The binder covers a patch of helices and loops on an ankyrin repeat domain-containing protein from Bacteroidota. Much of this surface is polar or acidic, and one loop adds aromatic side chains.

The target sequence is: MLQYPPKILMAFGETFEDNEKIQNWLLKNGYPELAALSSAIRGSEEAVKWLIANRFPHLAVLDGAIDNDPKAYAWLKKNDMDFLITFAEACNNKLPALKLLAENKLDIFVHLAQKIIKFRDNKTFDYHKIHF

The starting binder is a nanobody: QVQLQESGGGLVEAGGSLRLSCLGSGLTDIINHMGWFRQAPGKEREFVASIRLSTGATNYADSVKGRFTISRDNAKNTVYLQMSSLKPEDTAVYYCAGEIRKTVTVWGQGTQVTVSS

Predicted structure:
């Protein structure tokens, strides 16, 4: 995730505000994996399957870690993906992870984590099946 | 396989209090959202309250805000619903629910709450 331009990461963040136009733009403009990751975080199992099938298993596992799945964290640790561990912890509102991102001048990822926290904290089991 | 078991239902007078418990067993590590729903006779099942287990964030139906409190004990794999200022319209079967990785909602068997006037 560190490789994406800041403007693309900002667009990815906007997808958590129910911005279907930005979601579709990411999908059509060379960032289908970020569109799929957004859909997965927002509840789409189809998007998780797409990430795995299209060589983005680390993003599918990141979504699992954002769901606080211990097996997802174990997989990331085994594969030396410390940034994704920190980002997933930040998305679970872990203050040490949020501070670590801010201290390393990764404020864009603090912003992304805060959008994901807001989305996931307000979930009420009314799952709109978000199509990818 | 995840199983959810509710307890703590019963008969209570209007204005009274009850505490429901929902015990999870099995592969509960894959559940990060839990909640309570209720169903009165002849009505559809309706949302009551939910909690995100990793952050503790809560949500409530408008009809129960200020009267009901959802909480968790992650060490015991248990979620609670503290019900106060109970009304006859709160009479229902109360179900615990858990979300498994977007794919399946797991339901408990239900516990009856009856509020007499």
């Amino acid at each position: 995730m560190l490789q994406y331009p800041p403007k693309i990461l900002m667009a990815f963040g906007e997808t958590f505000e129910d911005n279907e136009k930005i979601q579709n733009w990411l999908l059509k403009n060379g960032y289908p994996e970020l569109a799929a990751l957004s859909s997965a975080i927002r509840g789409s199992e189809e998007a998780v399957k797409w990430l795995i099938a299209n060589r983005f298993p680390h993003l599918a596992v990141l979504d699992g870690a954002i769901d606080n799945d211990p097996k997802a964290y174990a997989w990331l640790k085994k594969n030396d993906m410390d940034f994704l561990i920190t980002f997933a912890e930040a998305c679970n509102n872990k203050l040490p992870a949020l501070k670590l991102l801010a201290e390393n001048k990764l404020d864009i990822f603090v912003h992304l984590a805060q959008k994901i926290i807001k989305f996931r904290d307000n979930k009420t089991f009314d799952y709109h099946k978000i199509h990818f | 396989q995840v199983q959810l078991q509710e307890s703590g239902g019963g008969l209570v007078e209007a204005g009274g209090s009850l505490r429901l418990s929902c015990l999870g067993s099995g592969l509960t590590d894959i559940i990060n959202h839990m909640g309570w729903f209720r169903q009165a006779p002849g009505k559809e099942r309706e949302f009551v309250a939910s909690i995100r287990l990793s952050t503790g964030a809560t949500n409530y139906a408008d009809s129960v805000k200020g009267r009901f409190t959802i909480s968790r004990d992650n060490a015991k794999n248990t979620v609670y619903l503290q019900m106060s200022s109970l009304k006859p319209e709160d009479t229902a079967v109360y179900y615990c629910a858990g979300e498994i990785r977007k794919t399946v909602t797991v339901w408990g068997q239900g516990t009856q709450v009856t509020v007499s006037s």

At the outset, CDR1 reaches target Asp67, Pro70 and Phe125, CDR2 lies against target Asn92 and Asp121, and CDR3 pairs its Lys102 with target Asp63 and Asp67. Structures and outcomes alike come from computer prediction, not measurement. Each mutant is made from the best design so far, the parent, and compared with it.

H33M+S54A is a predicted gain for binding. In CDR1, His33 hydrogen-bonds to the backbone of target Arg120 and touches target Lys123 and Phe125, whereas methionine rests on target Thr124 and Phe125. In CDR2, Ala54 stays against target Asn92 without serine's hydrogen bond. Nonpolar packing may suit these sites, but the pose also shifts, and neither swap can be credited alone. This mutant becomes the parent.

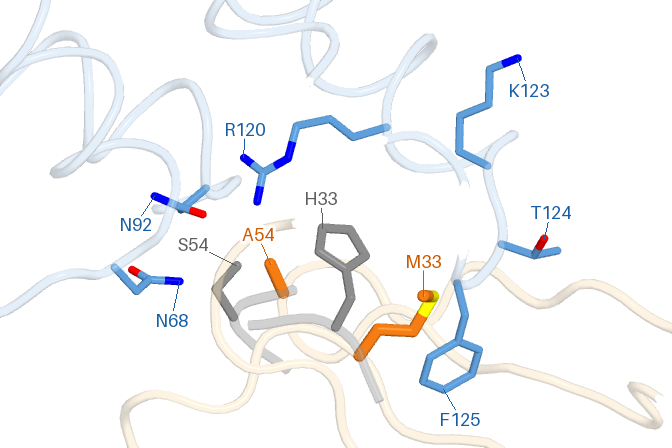
H33M+S54A near target Asn92, Thr124 and Phe125, with old side chains gray, new ones orange and target residues blue. Here and below, any dashes link polar atoms that lie close in one sampled model; only those that persist from model to model count as bonds in the text.

With M33H+M34L+E99L, the binder is expected to bind far less avidly. In the parent, Met33 and CDR3's Glu99 lie against target Phe125, which Met34 only grazes. The mutant cannot be placed reliably on the target, so no new contacts are available to explain the loss.

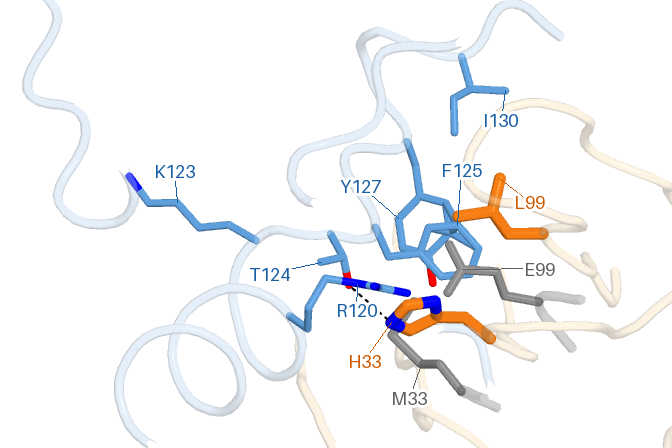
M33H and E99L beside target Thr124, Phe125 and Tyr127.

If I30T is introduced, binding is predicted to improve. The smaller, polar threonine gives up most of isoleucine's contact with target Pro70. Binder Asn32 and Arg101 gain hydrogen bonds to target Asp67, although Lys102 loses its salt bridge there. The benefit of this CDR1 swap may therefore be indirect, through resettled loops. It is carried forward.

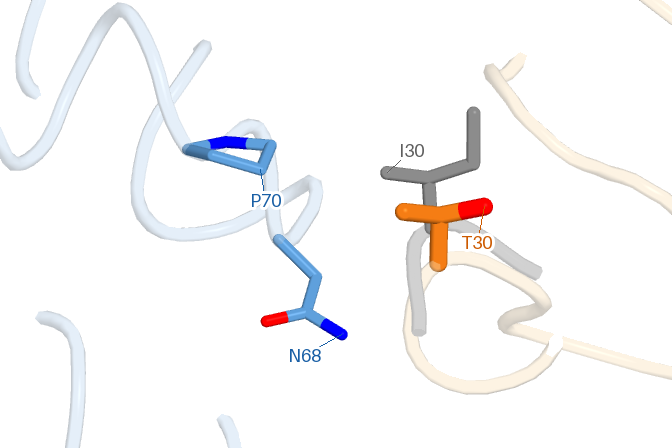
I30T beside target Asn68 and Pro70.

With M34F+R101K+T103H, the binder's modelled hold on the target tightens. In CDR3, His103 trades threonine's hydrogen bond to target Glu45 for one to the backbone of target Gly43, and leans on target Glu45 and Tyr127. Binder Glu99 gains a hydrogen bond and packing with that tyrosine. Lys101 gives up arginine's bonds to the backbone of target Asp67 and Asn68, while position 34 remains peripheral. Engaging the tyrosine is a plausible source of the gain, and all three swaps join the parent.

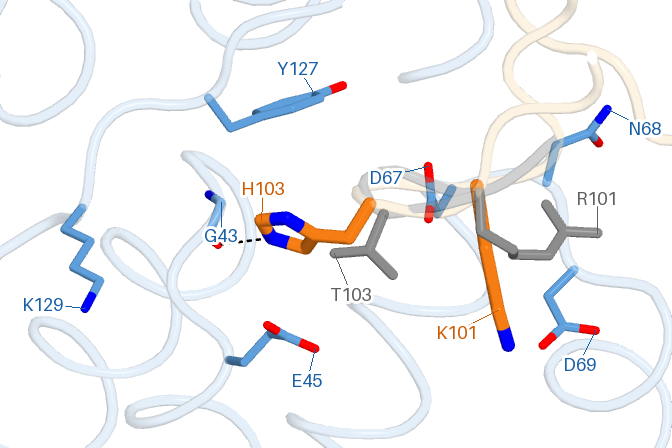
T103H and R101K among target Gly43, Glu45, Asp67 and Tyr127.

Mutant D29G+E99D+K101H behaves in prediction as a severely compromised binder. Gly29 lacks the backbone hydrogen bond that Asp29 makes to target Asn68. Asp99, a carbon shorter than glutamate, still meets target Phe125 but no longer reaches Tyr127. His101 settles against target Asp67 and Asp69, while binder Lys102 loses its salt bridge to the former and its packing on target Ile41 and Tyr127. The blame cannot be divided among the swaps.

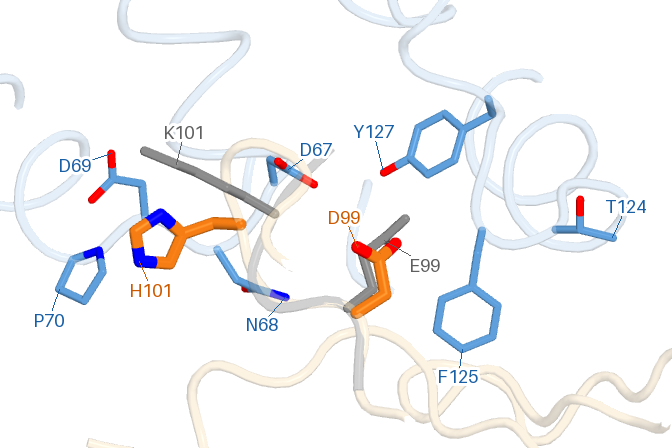
E99D and K101H near target Asp67, Asp69, Phe125 and Tyr127.

A57K is a computed loss for binding. Alanine and lysine both lie against target Asp121 from this CDR2 position, and the added positive charge makes no salt bridge. Elsewhere, binder Glu99 lets go of target Tyr127. The local contacts do not explain the result.

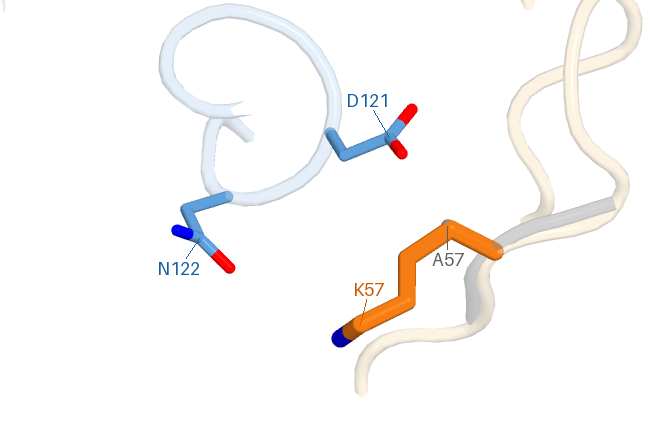
A57K beside target Asp121 and Asn122.

With H103N, the prediction is that the binder binds less avidly. Asparagine hydrogen-bonds to target Glu45 but lacks histidine's bond to the target Gly43 backbone and its packing on target Tyr127. Binder Glu99 also parts from that tyrosine. This single swap suggests that the histidine ring helps organize contacts that a small amide cannot.

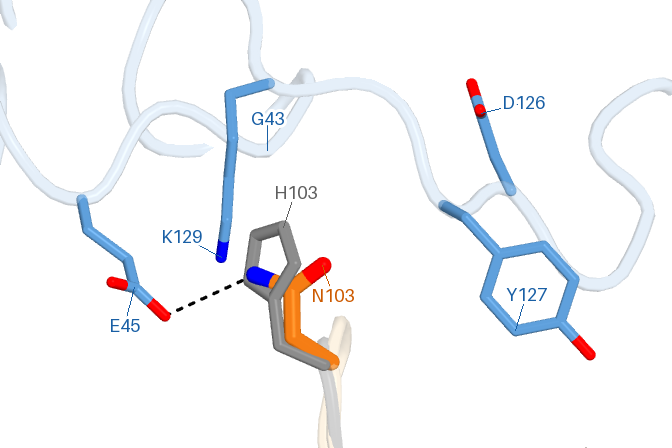
H103N near target Gly43, Glu45 and Tyr127.

If A54N+G98D+K102L is introduced, binding is predicted to weaken sharply, and no dependable pose emerges. The parent's Lys102 forms salt bridges with target Asp63 and Asp67 and lies along target Ile41, Gly43 and Tyr127. Leucine cannot pair with those acids, and Asp98 adds negative charge where glycine skims target Phe125. Either could be costly, as could the larger Asn54 beside target Asn92.

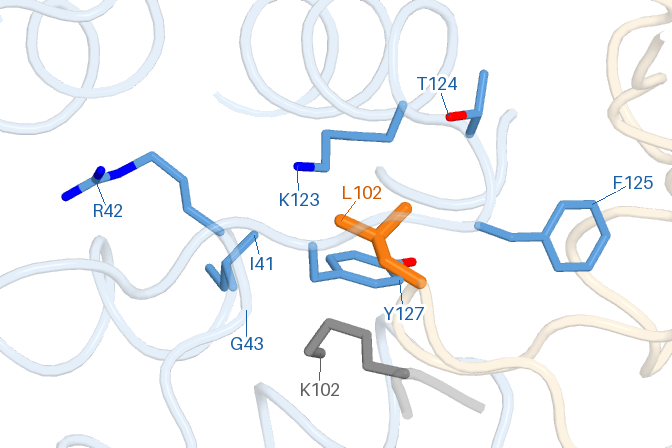
K102L, with the mutant laid onto the parent's pose, near target Ile41, Gly43 and Tyr127.

With A54S+H103Y, the predicted hold loosens. Ser54 keeps the backbone hydrogen bond to target Asn93 but loses alanine's packing on target Asn92. Tyr103 bonds to the target backbone from Gly43 to Glu45, yet leaves target Tyr127, and binder Lys102 loses its salt bridge to target Asp67. The new hydrogen bonds apparently do not repay what is displaced.

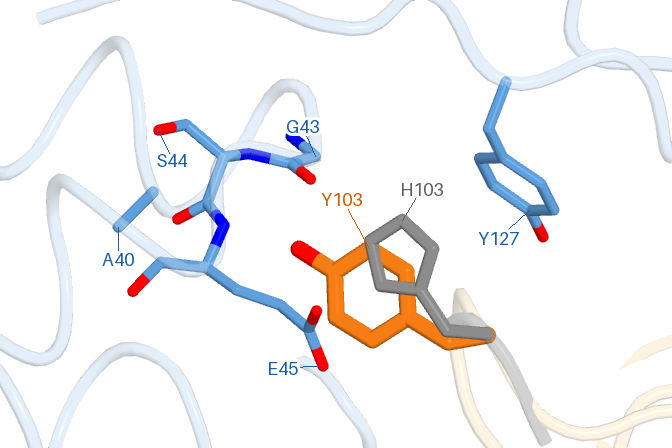
H103Y beside target Gly43, Ser44, Glu45 and Tyr127.

Mutant G98A+E99L is modelled as a weaker binder. Ala98, like glycine, hardly meets target Phe125. Leu99 still packs against that ring but loses glutamate's hydrogen bond and packing with target Tyr127. Removing a negative charge near target Asp67 might seem helpful, but the link to the tyrosine may be worth more.

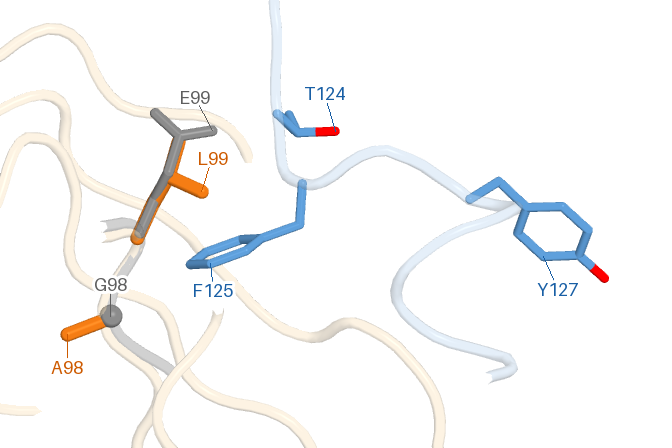
G98A+E99L near target Thr124, Phe125 and Tyr127.

T55M is a large predicted loss for binding. In the parent's CDR2, Thr55 fits against target Asn93 and Asp121 and hydrogen-bonds to the aspartate. Methionine is longer and has no hydroxyl, so it probably forfeits the bond and crowds the site, although the mutant yields no trustworthy pose in which to check this.

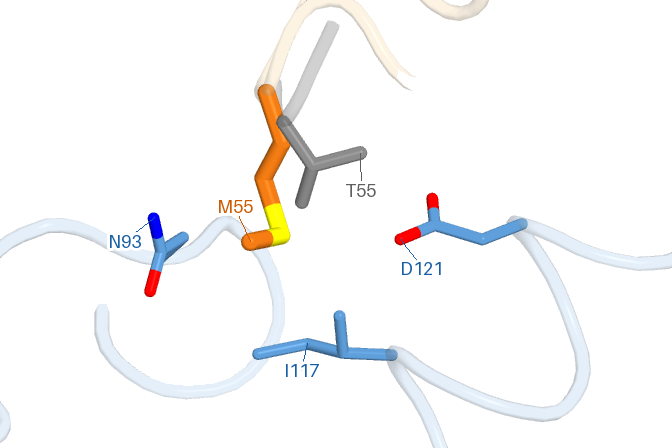
T55M among target Asn93, Ile117 and Asp121.

With M33A+F34M+A54G, the binder is computed to bind much less avidly. Ala33 scarcely reaches target Thr124 and Phe125, where methionine packs, and Gly54 loses alanine's contact with target Asn92 and backbone bond to target Asn93. Position 34 stays marginal, while binder Phe47 and Asn59 come away from target Thr124. The shortened side chains probably leave both areas underfilled.

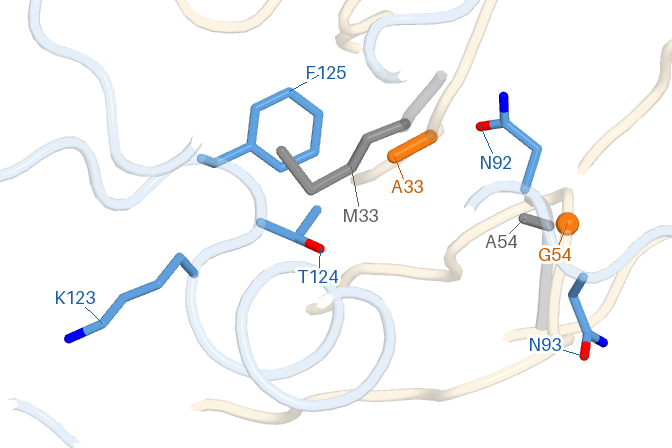
M33A and A54G near target Asn92, Asn93, Thr124 and Phe125.

If R52T+A54G+I100T is introduced, binding is expected to fall steeply. In the parent, CDR2's Arg52 lies against target Arg120 and bonds to its backbone despite their like charges, Ala54 rests on target Asn92, and Ile100 only brushes target Asp67. Threonine at 52 is probably too short to replace arginine, but the mutant's placement is too uncertain to assign a cause.

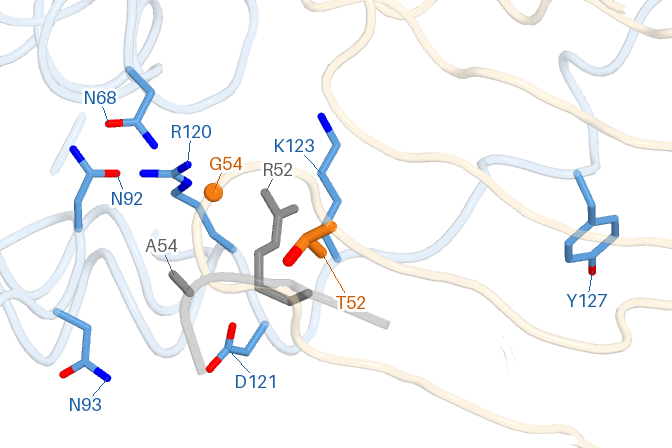
R52T and A54G, with the mutant laid onto the parent's pose, near target Asn92, Asn93 and Arg120.

With N32S+M33Y+R52W, the modelled hold loosens greatly. Ser32 loses asparagine's hydrogen bonds to target Asp67. Trp52 spreads over target Ile117, Arg120 and Asp121 without arginine's bond to the Arg120 backbone, which Tyr33 now takes up while leaving target Thr124. Binder Ala54, Lys102 and Thr105 each lose packing, suggesting that the bulky rings fit at the expense of other sites.

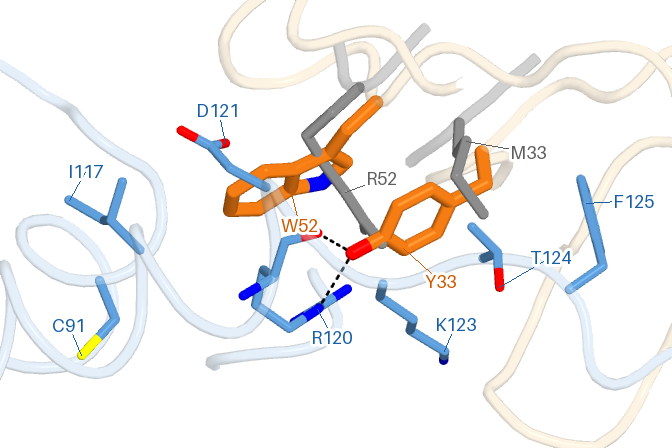
R52W and M33Y among target Ile117, Arg120, Asp121 and Phe125.

Mutant T55R+A57K+I100R comes out as a far poorer binder in prediction, with no credible bound arrangement. The parent's Thr55 and Ala57 sit against target Asp121 and its Ile100 is near target Asp67, so positive charges look complementary. However, long side chains at 55 and 57 have each fared badly alone, which suggests that fit matters more here than charge.

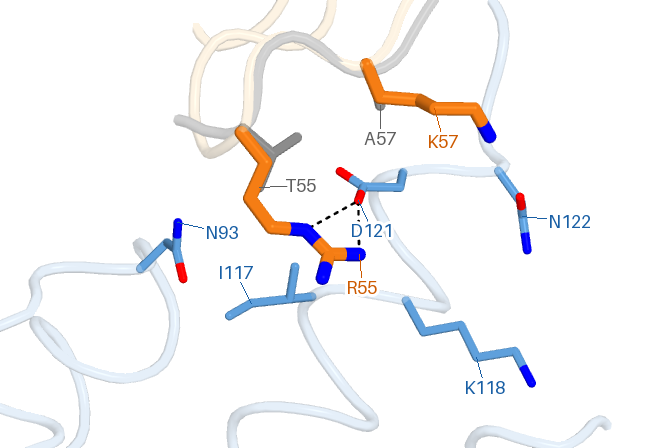
T55R and A57K near target Asn93, Asp121 and Asn122.

The best design overall is the parent carrying I30T+H33M+M34F+S54A+R101K+T103H. It is predicted to bind far better than the starting nanobody, and its interface is modelled with confidence.

Its sequence is: QVQLQESGGGLVEAGGSLRLSCLGSGLTDTINMFGWFRQAPGKEREFVASIRLATGATNYADSVKGRFTISRDNAKNTVYLQMSSLKPEDTAVYYCAGEIKKHVTVWGQGTQVTVSS

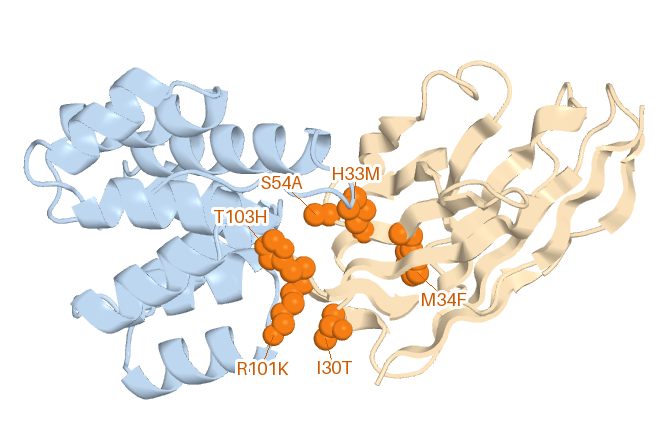
The whole final complex, with the target pale blue, the binder pale orange and side chains that differ from the start as orange spheres.

The predictions favor a binder that wraps the target's Thr124 and Phe125 in mostly nonpolar side chains, here Met33, Ala97, Thr105 and framework Phe37 and Phe47. Target Tyr127 appears best served by the reach of glutamate at binder position 99 and the polar ring of histidine at 103. The target's acidic Asp63 and Asp67 are met by binder Lys102, with Asn32 hydrogen-bonding to the latter acid. In CDR2, the favored arrangement is a long Arg52 reaching the target backbone, compact alanines at 54 and 57, and a Thr55 hydroxyl for target Asp121.

Single swaps support binder Thr30, Thr55, Ala57 and His103, while the other preferences rest on combined swaps or contacts alone. The predictions argue against long side chains at 55 and 57, trimming 33 to alanine or 54 to glycine, and replacing Arg52, Glu99 or Lys102. They also disfavor adding positive charge or hydrogen bonds at the cost of close fit around target Asp121, Phe125 and Tyr127.